Q: An arginine in one of the target's loops meets acidic side chains, a backbone group and an alanine of the starting binder. What are these proteins?

The target, a DUF4276 family protein from Methanomicrobia: MIGVIVEGTSDEKVIREITHKLGVPAKIRRSRRGATIQSPRKTGSYVEDLLADCEKVVILKDSHCADPHEKERHLREKLEELGLPVEGDLHICMVVHAIESWLLADEAAIGAYLSSEVREIHSPENECKPEDVLDELFKRSGRVYLKGGEAPRELARRLRVEKVITKCPSFKKFKTLIE

The starting minibinder: SAELEAQAALAQRLLADTLYKMEFEFDPEEDDEAMARRQRDYRDNARRLRSFIGETKQAMRELAQ

Here is the predicted structure of the unmutated complex.
């Protein structure tokens, strides 16, 4: 059983589908009380609760156009100040730059959901705002990408993990951490 | 066309729903940061819906020529 802490509803839906595809039993917690970098004490409480039932916990955080290495280092320092060293059973994984980067890795999955042909995106992690790239693809099909709607889950259900591993180093790290 | 009109109408309903949620949705378990993240997502959704509605209406005007 792996614990995963996520920030948003779309992240939760996507991670739930991905862990299911990978056959990894996971306990997923979405922050409602500051399980983010800016509330490290509350993050520590989620970590302690999850470690009671899980062999490890992964904190998954979007980098949002920031340097993912610096953002990870900053979070690590804050957690260590709270007595939660990021080693052994506690890990940080940065998503480069949002969960939609992982969804962009499989154009065939997007095309199947939209009932349209979608050109390959070779380097999804180069897009600073991948949700806007995804929305442009939706617009071509007369649709709108909405966070918190059905699309994140439905794209994740169709997503071929091997495409994401190939194109998204941040996903490859995540997969290694949870397996 | 009828397809463009249907697409614009659906997007307008989704925009109204998004704006309603932005004003009235309340989760007593959210702190200020979690609420700010949710509000940002709704603002982004509203922006995408407004852009889509505008582009769709422009396309309808061009077809009417």

A: That arginine is the target's Arg32, and it faces the loop joining the binder's two helices. The second helix runs along target residues from Glu131 to Lys147. All structures and binding effects here are computed, not measured. Each variant mutates the reference, meaning the best binder so far, and is compared with it.

Q: Would Glu29Asp/Glu30Ile/Asp31Asn/Ala34Met be expected to raise or lower binding?

A: Lower it sharply, most likely. In the reference, Glu29 forms a salt bridge with the target's Arg32, Ala34 rests against that arginine, and Asp31 bonds to its backbone and pairs with the target's Lys42. The variant has no reliable pose, so no single mutation can be blamed.

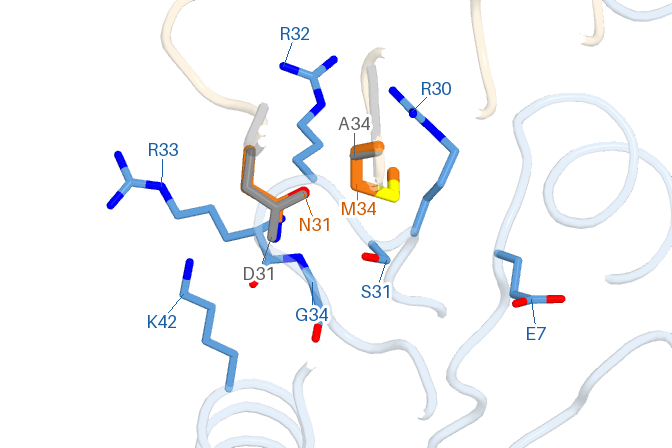
Asp31Asn and Ala34Met, laid onto the earlier pose near target Arg32 and Lys42, with old side chains gray, new ones orange and target residues blue. Only one of the repeated predictions is pictured each time, with dashes for its possible hydrogen bonds; the text follows the consensus of the predictions, so the two can differ.

Q: What happens to predicted binding with Gln7Thr/Arg37Leu/Leu49Ser/Glu55Tyr?

A: It probably deteriorates badly. Leucine cannot make Arg37's hydrogen bond to the target's Ser31, serine offers less surface than Leu49 to the target's Val144 and Leu146, and tyrosine lacks Glu55's charge for the target's Lys139. Any of these might matter, but no dependable pose emerges.

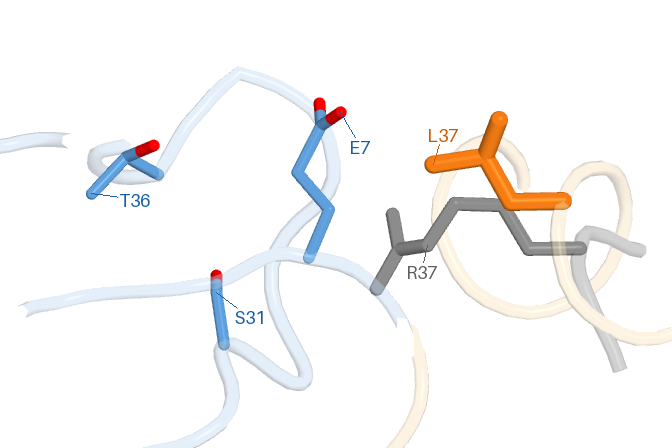
Arg37Leu beside target Glu7, Ser31 and Thr36.

Q: Is Ala8Leu/Met35Glu/Phe52His/Leu63Ala expected to reduce the binder's hold?

A: Yes, the predicted hold is far weaker, with no clear placement on the target. Only Phe52 has steady contacts in the reference, against the target's Gly142 and Val144. A more polar histidine may suit that patch poorly, though the other mutations could disturb the binder's fold.

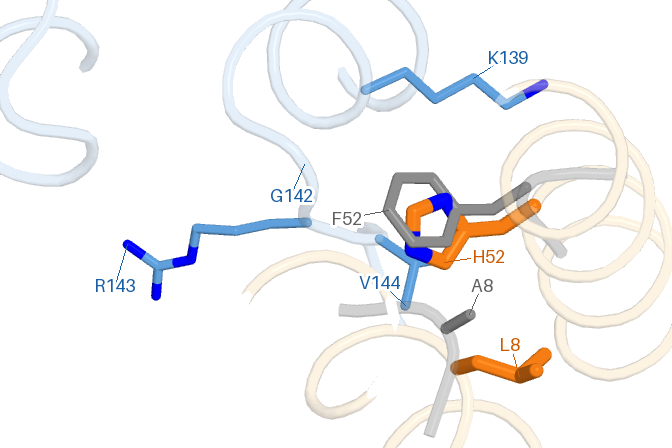
Phe52His and Ala8Leu, with target Lys139, Gly142 and Val144.

Q: Is Leu14Gln predicted to raise or lower binding?

A: Raise it, most likely. Leu14, on the first helix, only grazes the target's Leu146, whereas glutamine settles against it. Its longer reach may help, with the polar tip tolerated at the interface's edge. This becomes the reference.

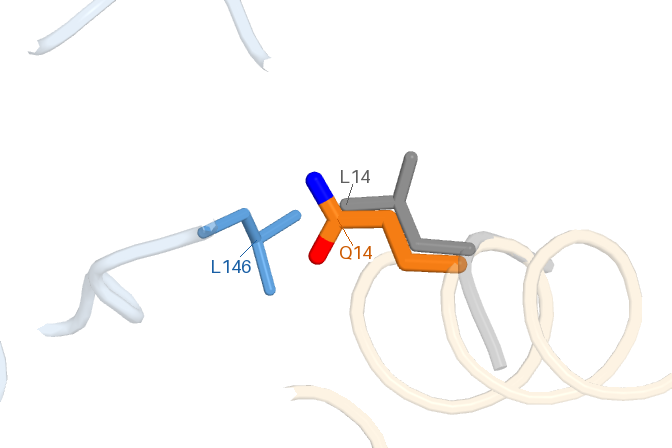
Leu14Gln beside target Leu146.

Q: What happens with Ala8Leu/Phe26His/Asp31Asn/Ser51Glu?

A: Predicted binding improves. Ser51 hardly reaches the target's Lys139, but glutamate is long enough, and suitably charged, to form a salt bridge. Asn31 hydrogen-bonds to the backbone of the target's Arg32, as Asp31 does, and also lies against Arg32 and Thr36. The binder's Pro28 gains a backbone bond to the target's Arg33. Positions 8 and 26 make no steady contact. Credit cannot be divided, and all four mutations carry forward.

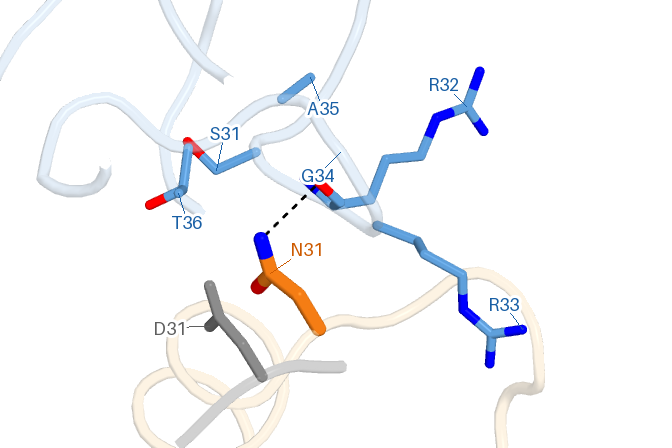
Asp31Asn beside the target loop from Ser31 to Thr36.

Q: Does Asp41Ser/Leu49Ala weaken the modelled hold?

A: Yes, it is predicted to drop steeply, and no trustworthy pose remains. In the reference, Asp41 lies against the target's Lys147, and Leu49 covers the target's Val144 and Leu146. Both replacements are smaller, so lost packing is a plausible cause.

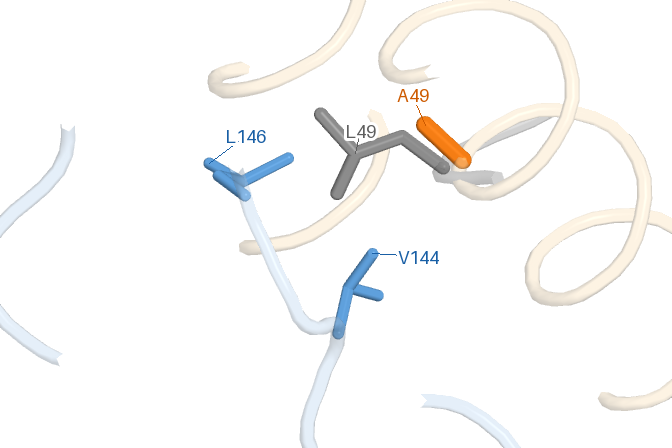
Leu49Ala facing target Val144 and Leu146.

Q: Is Glu33Ala/Arg37Asp/Arg47Leu/Leu49Glu expected to raise or lower binding?

A: Lower it greatly, most likely. In this reference, Arg37 forms salt bridges with the target's Glu7, Asp11 and Asp62, which should repel an aspartate. The variant also removes the groups that bond Glu33 to the target's Thr36 and Arg47 to its Asp132, and puts a charge at hydrophobic position 49. Without a credible pose, these effects cannot be separated.

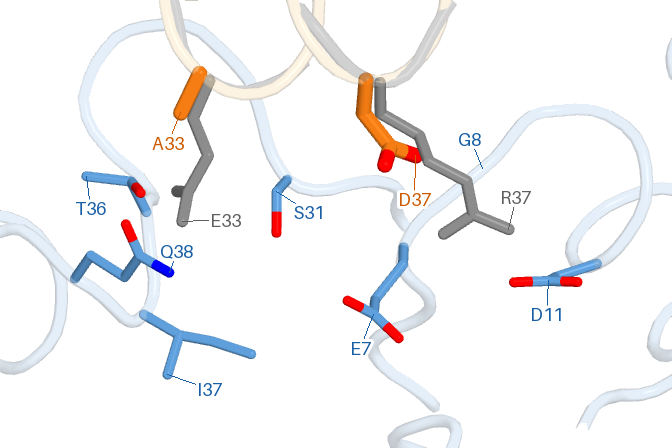
Arg37Asp and Glu33Ala, laid onto the earlier pose near target Glu7, Asp11 and Thr36.

Q: What does Ala34Tyr do to computed binding?

A: It probably deteriorates a great deal. Ala34, early in the second helix, just brushes the target's Ser31 and Arg32, while tyrosine lies against its Arg30 and Arg32. However, the binder's Pro28 and Asn31 lose their bonds to the target's backbone, suggesting that the ring displaces the binder's loop here.

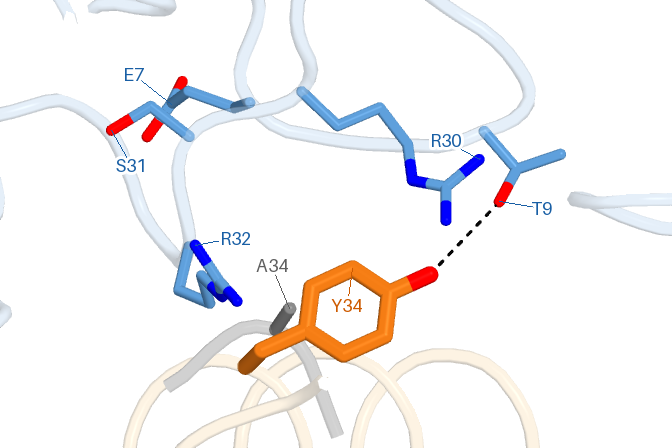
Ala34Tyr near target Arg30, Ser31 and Arg32.

Q: Is Asn31Asp/Ala34Pro predicted to reduce the hold?

A: Yes, the modelled hold is much reduced. Asp31 only skims the target's Arg33 and Gly34, giving up Asn31's bond to the Arg32 backbone, and the binder's Pro28 loses its bond too. Pro34 rests on the target's Gly34. Proline's rigid backbone may reshape this junction, but neither mutation is isolated.

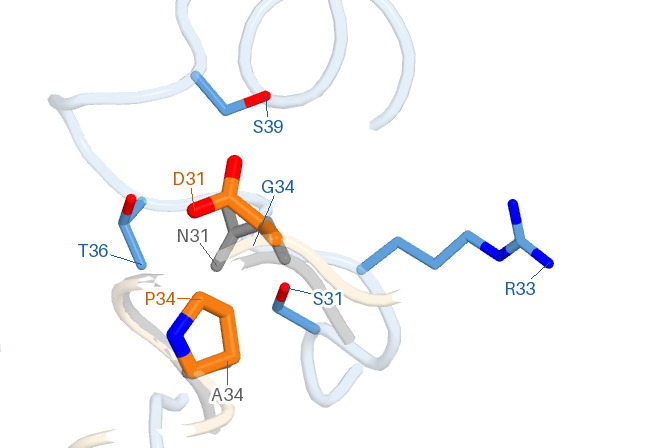
Asn31Asp and Ala34Pro near target Arg33 and Gly34, with the old binder laid onto the new pose.

Q: Would Glu30Gln be expected to raise or lower binding?

A: Lower it substantially, most likely. The binder's loop residue Glu30 forms a salt bridge with the target's Arg30, whereas neutral glutamine makes only glancing contact with the target's Arg32. The binder's Asn31 also loses its bond to the target's backbone, so the charge seems to help position the loop.

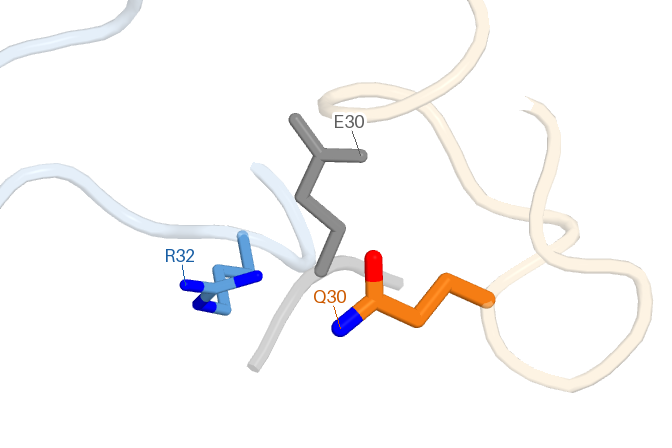
Glu30Gln near target Arg32, with the old binder laid onto the new pose.

Q: What happens when the binder carries Phe52Glu?

A: Predicted binding falls a long way. The phenylalanine ring covers the target's Lys139, Gly142 and Val144. Glutamate finds no steady partner, despite the lysine, and the binder adopts a different pose. This patch appears to need a broad nonpolar surface.

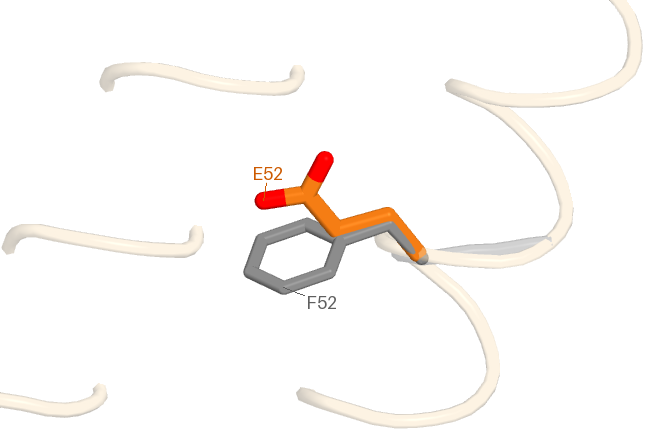
Phe52Glu, with the old binder laid onto the new pose and no target residue close enough to draw.

Q: Does Arg48Gly/Phe52Val loosen the predicted hold?

A: Yes, severely, leaving no convincing pose. In the reference, Arg48 pairs with the target's Asp132 and lies against its Asp135. Glycine removes that side chain and tends to destabilize helices, while valine covers less than Phe52. Either could contribute.

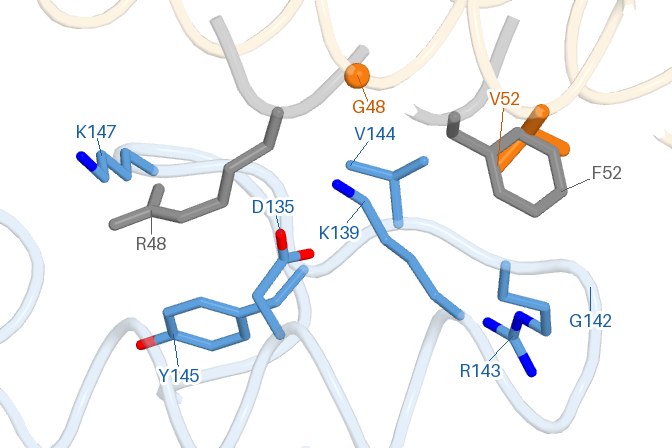
Arg48Gly and Phe52Val near target Asp135, Lys139 and Val144.

Q: Is Ala34Tyr/Met35Lys predicted to raise or lower binding?

A: Raise it, most likely. Where alanine offers little, Tyr34 lies against the target's Arg30 and Arg32 and now hydrogen-bonds to Arg30. The binder's Glu29 gains a salt bridge with the target's Arg33, and Asn31 a backbone-to-backbone bond with Arg32, although Pro28's bond goes. Since Ala34Tyr alone fares so poorly, Met35Lys makes the difference. Position 35 has no steady target contact either way, so contacts do not explain how. The pair enters the reference.

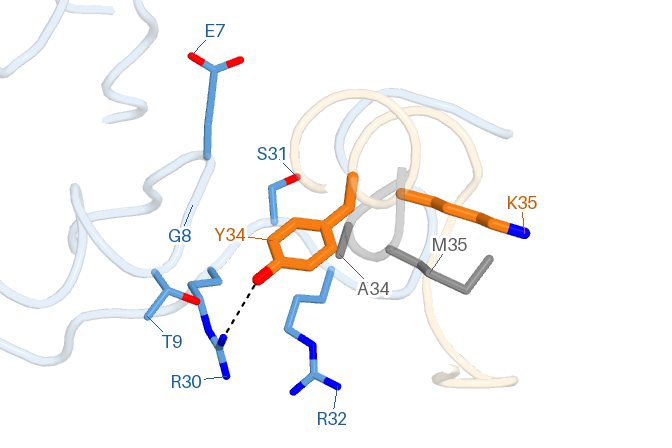
Ala34Tyr and Met35Lys, with target Arg30, Ser31 and Arg32.

Q: What happens with Gln7Asn/Tyr34Lys?

A: Binding is expected to deteriorate sharply. Asn7 keeps Gln7's contact with the target's Gly142, but Lys34 retains none of tyrosine's contacts, perhaps because the target's arginines repel it. The pose shifts, bringing the binder's Arg37 near the like-charged target Arg30 and breaking Asp27's salt bridge with the target's Arg32.

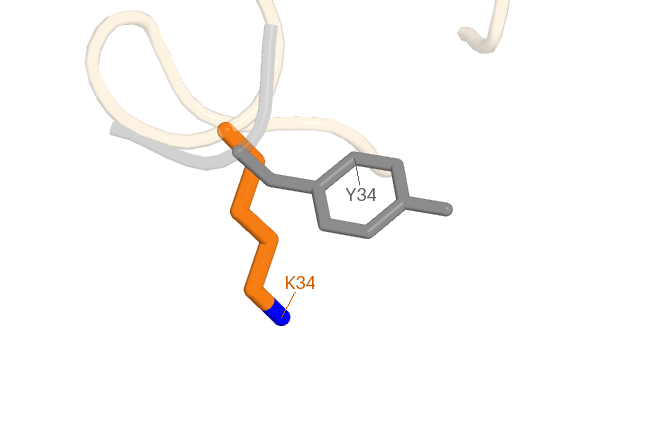
Tyr34Lys, with the old binder laid onto the new pose and no target residue close enough to draw.

Q: Is Asn31Asp/Tyr34Ala/Phe52Ile/Glu55Asp expected to reduce the hold?

A: Yes, the computed hold is far weaker. Ala34 touches the target's Arg32 but loses Arg30, and Asp31 keeps a backbone bond to Arg32 but loses Ser31. Ile52 still meets the target's Gly142 and Val144, yet neither it nor Asp55 reaches Lys139. The binder's Arg37 also loses its bridge to the target's Asp11. The damage may be cumulative.

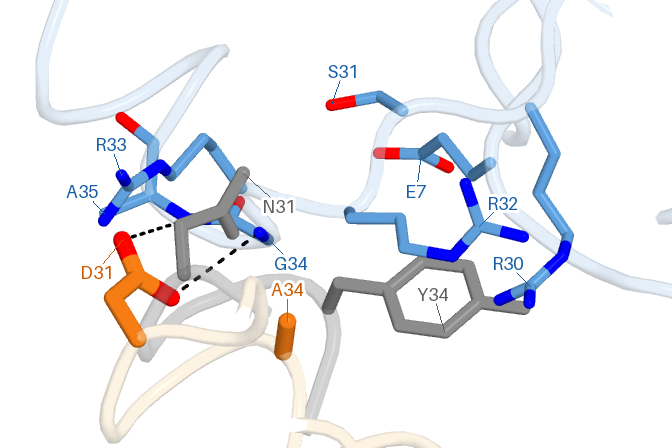
Asn31Asp and Tyr34Ala near target Arg30, Ser31 and Arg32.

Q: Would Phe24His be expected to raise or lower binding?

A: Neither; predicted binding stays about the same. Position 24, in the first helix, makes no steady target contact with either ring. The reference keeps phenylalanine.

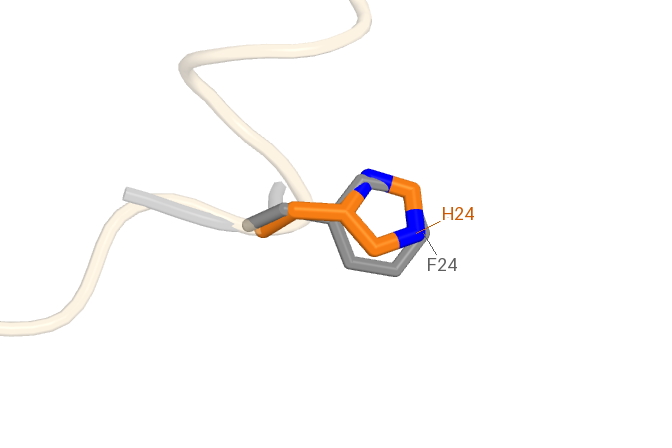
Phe24His, with no target residue close enough to draw.

Q: Which design is best overall?

A: The one carrying Ala8Leu/Leu14Gln/Phe26His/Asp31Asn/Ala34Tyr/Met35Lys/Ser51Glu. It is predicted to bind far better than the start, with a confidently modelled interface.

Its sequence: SAELEAQLALAQRQLADTLYKMEFEHDPEENDEYKARRQRDYRDNARRLREFIGETKQAMRELAQ

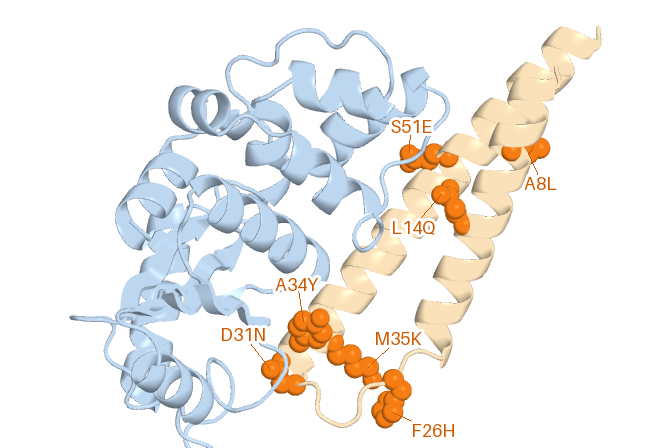
The final complex, with the target pale blue, the binder pale orange and side chains that differ from the start as orange spheres.

Q: What does this target want from a binder?

A: Facing the target's Arg30, Arg32 and Arg33, the predictions favor an acidic binder loop, with Asp27, Glu29 and Glu30, although Glu30's salt bridge is absent from the final model. They favor Asn31 for bonding to the target's backbone, and Tyr34 against the arginines when Lys35 accompanies it.

Along the second helix, they favor complementary charges: Arg37 for the target's Glu7, Asp11 and Asp62, Arg47 and Arg48 for its Asp132, and Glu51 for its Lys139. The target's patch around Gly142, Val144 and Leu146 suits large nonpolar residues, Leu49 and Phe52, with Gln14 alongside.

The clearest things to avoid are neutralizing Glu30, putting glutamate at 52, and adding Tyr34 alone. Shrinking 49 or 52, removing the arginines, and placing lysine or proline at 34 also look unfavorable, though that evidence comes only from combined mutations.